The target is a DUF2255 family protein from a Chloroflexota bacterium.

Target sequence: MARETTLQRLRSSREVNITVKGRRSGRDISLPVWFVLDEGRSSLWLLPIRGSRSPWFRNLEADPQVRLEVGGESLSARASVQRDPAVVQDIVERFKARYTAREFERYYSGVDVAIEVPLSHGG

Starting antibody Fv, with heavy (HC) and light (LC) chains each numbered sequentially: VH: EVQLVESGGGLVQPGGSLRLSCAASGFNLEYYEIHWVRQAPGKGLEWVAYIFPEAEKTSYADSVKGRFTISADTSKNTAYLQMNSLRAEDTAVYYCARALGFGGAGGGFALGYWGQGTLVTVSS VL: DIQMTQSPSSLSASVGDRVTITCRASQSIGNYLAWYQQKPGKAPKLLIYSASSLYSGVPSRFSGSRSGTDFTLTISSLQPEDFATYYCQQSSSSDTYTFGQGTKVEIK

The two are predicted to dock like this:
């Protein structure tokens, strides 16, 4: 279960650092990513910049354990991949609402997957 | 630790070409914006170009469009600036810099890490 | 294109003085503004990002603020190591990143 301070830091941050295991090397690969909170589901959504072709997504597919870091807080969880086009489009619209359509389209293309990371320890 | 090391500067004639390299260590270059910023002798900073390899995105200052090409080899963790049709006004120290965060979003656009610079002199 | 007009172009000050440097954007850039310090022969160093956020390791005597399209860098009590040239930079546009012309802070 995420602590309230973790949720506050996520609400005030534009990025979260994620760490995934490299599928070939076994080493940790860390990068900052955009996200949107889904507080009703107690989860966080990610979109790989080039969809399923993004290298870090391929790593997550092989090992869905992901670590999130924001403002000195850390959380590990097992991610789930959503490929339903209706779900993916809904998450894309949430990203555009948070980051604007112009900033989203500045970097994102070919988005065909969305990734849900639970923030609850009940999982 | 994050490090950027530029190389490839030197003396070149007007109309000539030169390729600068920016070797990165301590981070995966693929997931960050890498910028070139130049400074002519006694002058201020001028942004030149950036590349964001993951997004397959580049952009250039108007003063260099059509003459300079930025690229990256993620397997070597190195960015490049190919400079063609060089002019005297291209004479400068060229710095490589990395943005703070993912894709330059929010405060991530600020250039938190800089190399030492490499001097390019365009003179006949 | 977004122009960044920095003023003054130079100033003379004594150790202990409060110093302010301004940068004005030709159009709205939100908080997409950074401040850099550069000493002769060295690469620039980031001081302030997002208009007012202090970068890690930068002394607290440095601060940034915004009023509309006007941005201010303040050094509350100038130290000997603060004699340098200061630049603002906008990052609002994905197509260009524009620096101001710089402000040289010299010993009086």
């Amino acid at each position: 279960m995420a602590r309230e301070t973790t949720l506050q830091r996520l609400r005030s941050s534009r990025e979260v650092n994620i760490t995934v295991k490299g599928r070939r090397s076994g080493r940790d690969i860390s990068l900052p990513v955009w996200f949107v909170l889904d507080e009703g589901r107690s989860s966080l959504w990610l979109l790989p910049i080039r969809g399923s072709r993004s290298p870090w997504f391929r790593n997550l597919e092989a090992d869905p354990q992901v670590r999130l870091e924001v403002g000195g807080e850390s959380l590990s969880a097992r991610a789930s991949v959503q490929r339903d086009p209706a779900v993916v489009q809904d998450i894309v619209e949430r990203f555009k609402a948070r980051y604007t359509a112009r900033e989203f389209e500045r970097y994102y293309s070919g988005v065909d997957v969305a990734i849900e990371v639970p923030l609850s320890h009940g999982g | 630790e994050v490090q950027l090391v530029e190389s490839g500067g030197g003396l070149v004639q007007p109309g000539g070409s030169l390729r600068l390299s920016c070797a990165a260590s301590g981070f995966n270059l693929e997931y960050y914006e890498i910028h070139w910023v130049r400074q002519a002798p006694g002058k201020g900073l001028e942004w030149v170009a950036y590349i964001f390899p993951e997004a397959e995105k580049t952009s250039y200052a108007d003063s260099v469009k059509g003459r300079f090409t930025i690229s990256a080899d993620t397997s070597k963790n190195t960015a490049y600036l190919q400079m063609n049709s060089l002019r005297a006004e291209d004479t400068a120290v060229y710095y490589c810099a990395r943005a703070l965060g993912f894709g330059g979003a929010g405060g991530g656009f600020a250039l938190g890490y800089w190399g030492q610079g490499t001097l390019v002199t365009v003179s006949s | 294109d977004i122009q960044m007009t920095q003023s003054p172009s130079s100033l003379s000050a004594s150790v202990g003085d409060r110093v302010t440097i301004t940068c004005r954007a030709s159009q709205s850039i939100g908080n997409y503004l950074a401040w850099y310090q550069q000493k002769p022969g060295k690469a620039p160093k980031l001081l302030i990002y997002s208009a007012s956020s202090l970068y890690s390791g930068v002394p607290s005597r440095f601060s940034g603020s915004r009023s509309g399209t006007d941005f201010t860098l303040t050094i509350s009590s100038l130290q000997p190591e603060d004699f340098a040239t200061y630049y603002c930079q906008q990052s609002s546009s994905s197509d260009t990143y524009t620096f101001g012309q710089g402000t040289k802070v010299e010993i009086k």

All structures and binding outcomes here are computer predictions, not measurements.

## Variant 1: HC Gly108 and LC Tyr97

Changing HC Gly108 to Trp and LC Tyr97 to Phe has a strongly negative predicted effect. In the starting design, Gly108 of CDR-H3 makes no lasting target contact, while Tyr97 of CDR-L3 hydrogen-bonds to target Arg106. The variant cannot be placed reliably on the target. Phe lacks the bonding hydroxyl and Trp may crowd the loop, so either could be responsible.

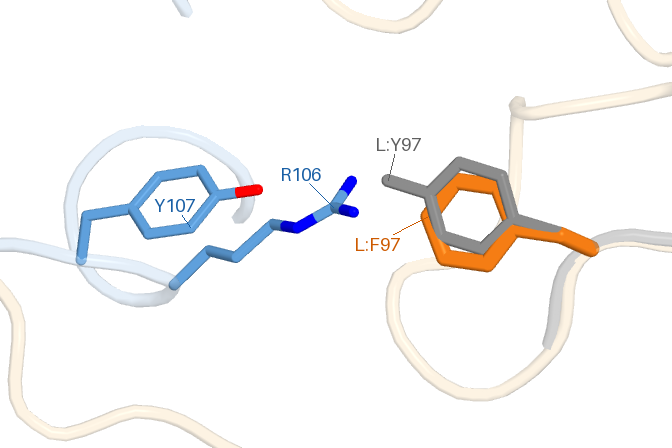
LC Tyr97 to Phe, overlaid on the earlier pose near target Arg106 and Tyr107, with the old side chain gray, the new one orange and target residues blue. Throughout, dashed lines are the polar contacts of just the one model drawn; the discussion ignores those that don't recur across predictions.

## Variant 2: HC Tyr31 and LC Ser91

HC Tyr31 to Pro, together with LC Ser91 to Asp, is predicted to impair binding severely. Tyr31 of CDR-H1 rests against target Leu31, and Ser91 of CDR-L3 only grazes target Arg106. No dependable binding geometry remains. Proline removes an aromatic surface and restricts the backbone, but its effect cannot be separated from that of the new charge.

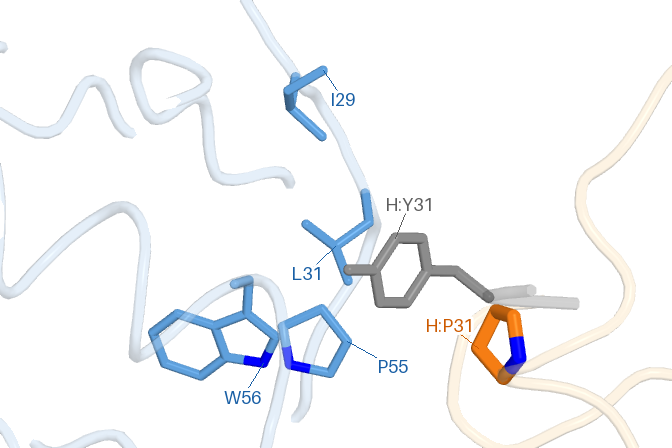
HC Tyr31 to Pro, with target Ile29, Leu31, Pro55 and Trp56.

## Variant 3: HC Tyr31

On its own, HC Tyr31 to Ile has a large negative predicted effect. Where the tyrosine lay against target Leu31, the model no longer settles on an arrangement. Hydrophobicity alone seems insufficient here, perhaps because a short, branched side chain cannot match the ring's reach and flat face.

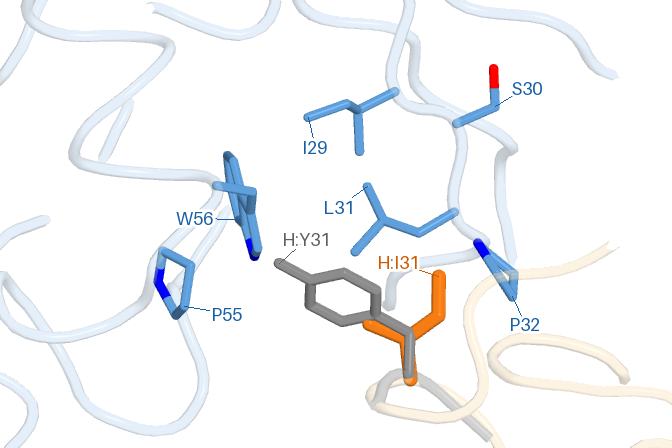
HC Tyr31 to Ile, overlaid on the earlier pose near target Ile29, Leu31, Pro32 and Trp56.

## Variant 4: HC Phe52 and Ala55

Predicted binding is greatly impaired by HC Phe52 to Trp with HC Ala55 to Tyr. Both lie in CDR-H2, where Phe52 contacts target Ile49 and Tyr107, and Ala55 also meets Tyr107. The variant's placement is uncertain. Two enlargements beside the same target ring may exceed the available space.

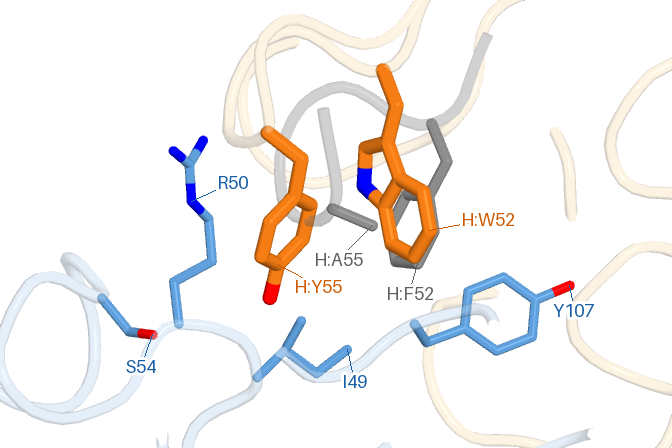
HC Phe52 to Trp and HC Ala55 to Tyr, with target Ile49, Arg50 and Tyr107.

## Variant 5: HC Phe102

For HC Phe102 to Glu, the predicted effect is sharply negative. This CDR-H3 ring nestles against target Pro32, Val33, Trp34 and Ile49, while its backbone hydrogen-bonds to target Glu15. With glutamate, no credible complex emerges. A carboxylate would probably pay heavily for shedding water on this nonpolar patch, and might also be repelled by Glu15.

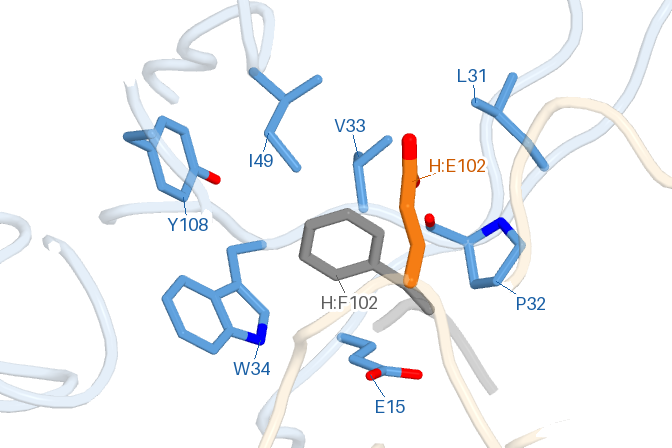
HC Phe102 to Glu, with target Glu15, Pro32, Val33, Trp34 and Ile49.

## Variant 6: HC Tyr32 and Gly108

Combining HC Tyr32 to Gly with HC Gly108 to Arg is predicted to impair binding greatly. Tyr32 of CDR-H1 covers target Pro32, a typical pairing of an aromatic ring with proline, whereas Gly108 has no persistent partner. The variant finds no well-defined position on the target. Losing the ring or adding bulk to CDR-H3 could each explain this.

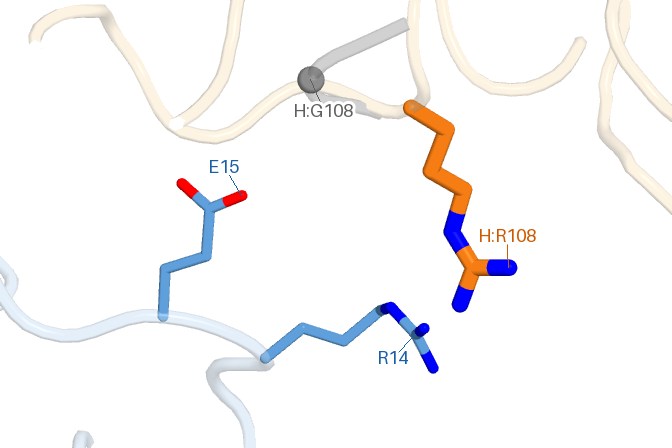
HC Gly108 to Arg, overlaid on the earlier pose near target Arg14 and Glu15.

## Variant 7: HC Tyr31 and Phe102

HC Tyr31 to Ile, now paired with HC Phe102 to Trp, has a negative predicted effect. Ile31 contacts target Pro32 instead of Leu31, and HC Tyr32 loses its own contact with that proline. Trp102 keeps target Pro32, Trp34 and Ile49, but gives up Val33 and the backbone bond to Glu15. The setback is smaller than with Ile31 alone, so the larger ring may partly compensate. The starting sequence remains the working design.

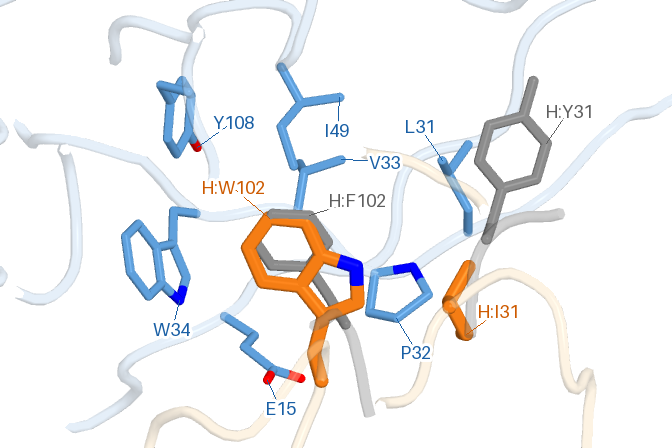
HC Tyr31 to Ile and HC Phe102 to Trp, with target Glu15, Leu31, Pro32, Trp34 and Ile49.

## Variant 8: LC Tyr32

LC Tyr32 to Gln is predicted to improve binding. The CDR-L1 tyrosine has no regular target contact, and glutamine merely brushes target Glu103. Elsewhere, HC Tyr31 gains contact with target Ile29, HC Lys57 with target Tyr107, and the HC Phe102 backbone bonds to target Trp34, although the salt bridge from HC Glu33 to target Arg106 disappears. The smaller side chain may let the heavy chain seat better. This variant becomes the working design.

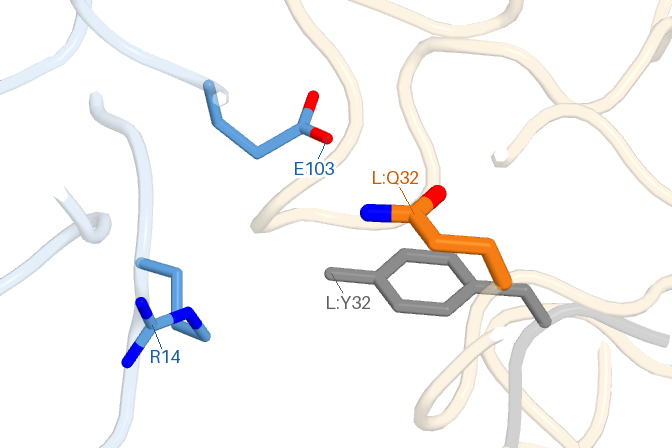
LC Tyr32 to Gln, with target Arg14 and Glu103.

## Variant 9: HC Phe102

With HC Phe102 to Leu, predicted binding is essentially unchanged. In the working design the ring touches target Pro32, Trp34, Ile49, Tyr107 and Tyr108. Leucine reaches only Val33 and Trp34, keeping the backbone bond to Glu15 but not that to Trp34. The HC Glu33 salt bridge returns as a few other contacts fade. Set beside the glutamate result, this suggests that nonpolar character matters more here than aromaticity. Phe102 is retained.

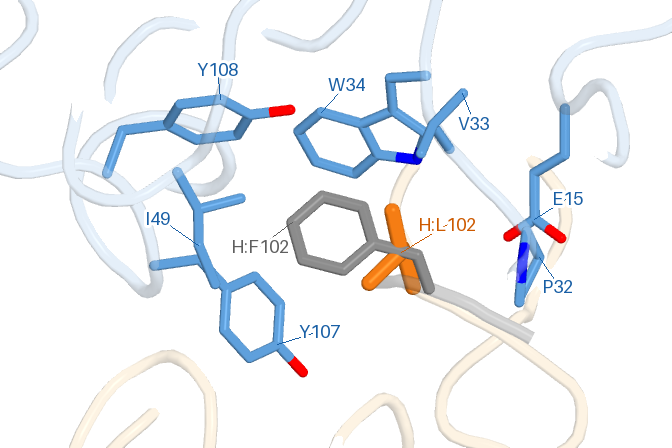
HC Phe102 to Leu, with target Glu15, Pro32, Val33, Trp34 and Ile49.

## Variant 10: HC Glu54

The predicted effect of HC Glu54 to Leu is strongly negative. In the working design, this CDR-H2 glutamate lies against target Ile49 and hydrogen-bonds to target Trp56. Leucine preserves the packing but cannot make the bond. HC Lys57, HC Ala105 and LC Ser92 also lose contacts, while HC Phe109 gains one with target Glu103. The position appears to need a polar tip, and Glu54 stays.

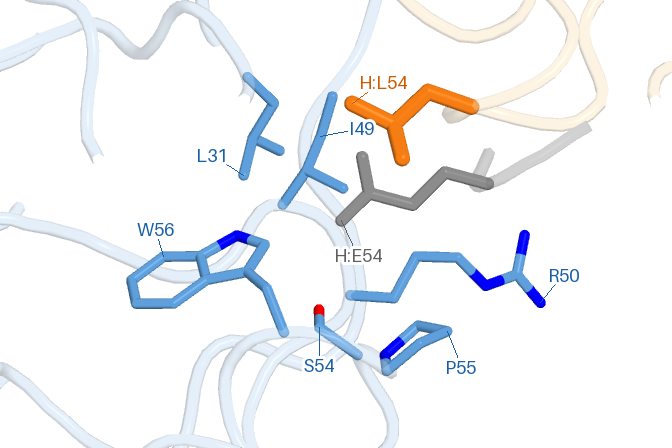
HC Glu54 to Leu, with target Ile49, Arg50 and Trp56.

## Variant 11: HC Phe109 and LC Ser92

Together, HC Phe109 to Tyr and LC Ser92 to Gly have a positive predicted effect. The CDR-H3 ring still lies against target Arg106 and Tyr107, and Tyr109 adds hydrogen bonds to target Glu103 and Arg106. In CDR-L3, the backbone bond from position 92 to Arg106 is lost. The new hydroxyl suits this charged helix, but the gain could also come from glycine's flexibility. Both substitutions enter the working design.

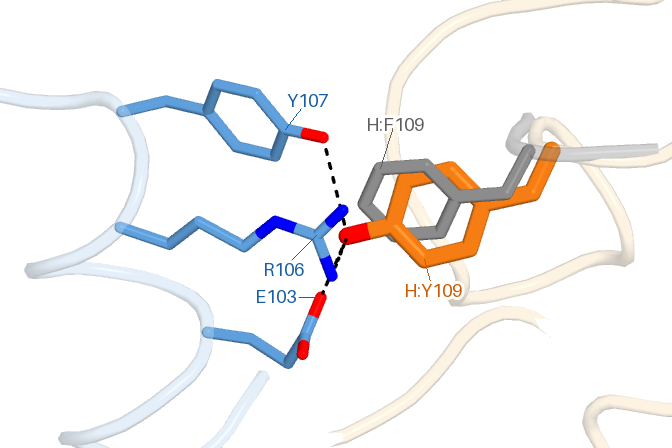
HC Phe109 to Tyr, with target Glu103, Arg106 and Tyr107.

## Variant 12: LC Gln32

Reverting LC Gln32 to Tyr is predicted to impair binding. Where glutamine hardly reached target Glu103, tyrosine both packs against it and hydrogen-bonds to it. HC Glu33 regains its salt bridge, and the backbones of LC Gly92 and Ser93 bond to target Arg106 and Arg102, respectively. These added contacts do not explain the decline, but the preference for glutamine agrees with variant 8. Gln32 is kept.

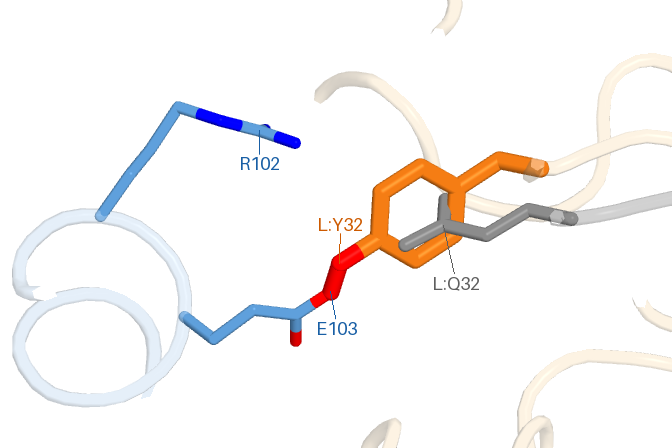
LC Gln32 to Tyr, with target Arg102 and Glu103.

## Variant 13: HC Lys57 and Tyr109

HC Lys57 to Leu, with HC Tyr109 to Phe, is predicted to improve binding. In CDR-H2, Leu57 keeps lysine's contact with target Tyr107 but not its hydrogen bond to the target Arg106 backbone. Phe109 no longer engages the target consistently.

New hydrogen bonds link HC Tyr50 to target Arg106, and the backbones of HC Gly103 and Gly104 to target Glu15 and Tyr107, respectively. Meanwhile HC Tyr31 loses target Trp56, HC Phe52 loses target Ile49, and the HC Phe102 backbone releases target Trp34. Removing a positive charge near Arg106 may help, although neither substitution is isolated. Both are carried into the working design.

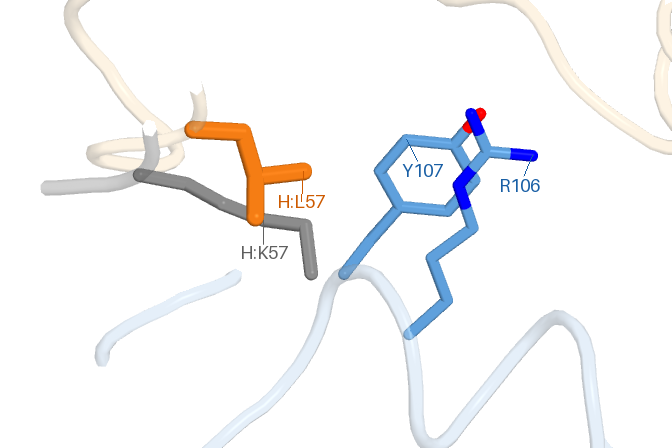
HC Lys57 to Leu, with target Arg106 and Tyr107.

## Variant 14: HC Phe52

HC Phe52 to Asp has a large negative predicted effect. The phenylalanine lies against target Tyr107, and with aspartate the complex has no trustworthy orientation. A short, charged side chain is probably a poor replacement for this aromatic contact, so Phe52 remains.

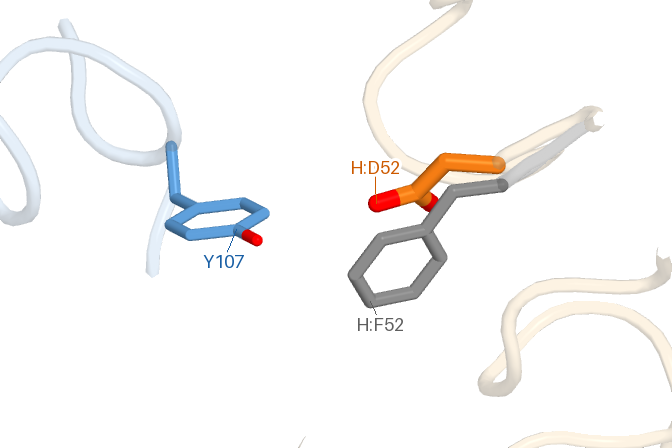
HC Phe52 to Asp, overlaid on the earlier pose near target Tyr107.

## The resulting design

The best design overall is variant 13, with a confidently modelled interface and predicted binding far better than at the start. It carries HC Lys57 to Leu, LC Tyr32 to Gln and LC Ser92 to Gly, with HC 109 back at its original Phe.

Final sequence: VH: EVQLVESGGGLVQPGGSLRLSCAASGFNLEYYEIHWVRQAPGKGLEWVAYIFPEAELTSYADSVKGRFTISADTSKNTAYLQMNSLRAEDTAVYYCARALGFGGAGGGFALGYWGQGTLVTVSS VL: DIQMTQSPSSLSASVGDRVTITCRASQSIGNQLAWYQQKPGKAPKLLIYSASSLYSGVPSRFSGSRSGTDFTLTISSLQPEDFATYYCQQSGSSDTYTFGQGTKVEIK

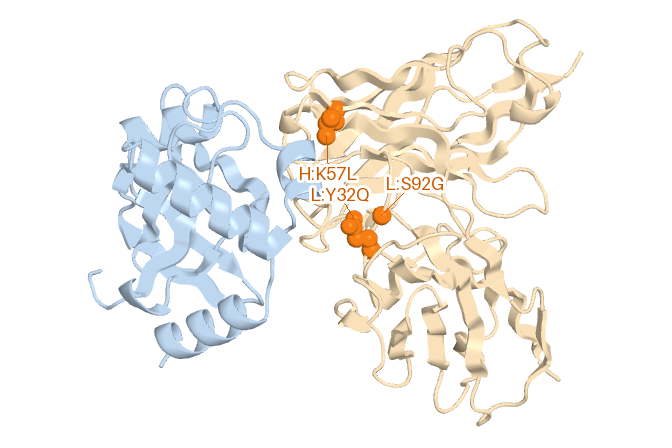
The whole final complex, with the target pale blue, the binder pale orange and side chains that differ from the start as orange spheres.

## What the target asks of a binder

The predictions favor nonpolar cover for the target's hydrophobic surface. HC 102 takes Phe or Leu at the patch around target Trp34. HC Tyr31 lies on target Ile29 and Leu31, HC Tyr32 on target Pro32, and HC Phe52 and Leu57 on target Tyr107.

Polar contacts surround this core. In the final model, target Arg106 hydrogen-bonds to HC Tyr50 and LC Tyr97 and forms a salt bridge with LC Asp95. The small residues of CDR-H3, including HC Gly103, Gly104, Ala105 and Gly108, offer backbone bonds to target Arg14, Glu15, Trp34, Glu103 and Tyr107. Glu is favored over Leu at HC 54, although its bond to target Trp56 does not persist in the final model, and Gln is favored over Tyr at LC 32.

The predictions argue against acidic residues at HC 52 or 102 and against replacing the ring at HC 31. Added bulk at HC 52, 55 or 108 is also suspect, though tested only in paired substitutions. Extra contacts alone do not guarantee better predicted binding.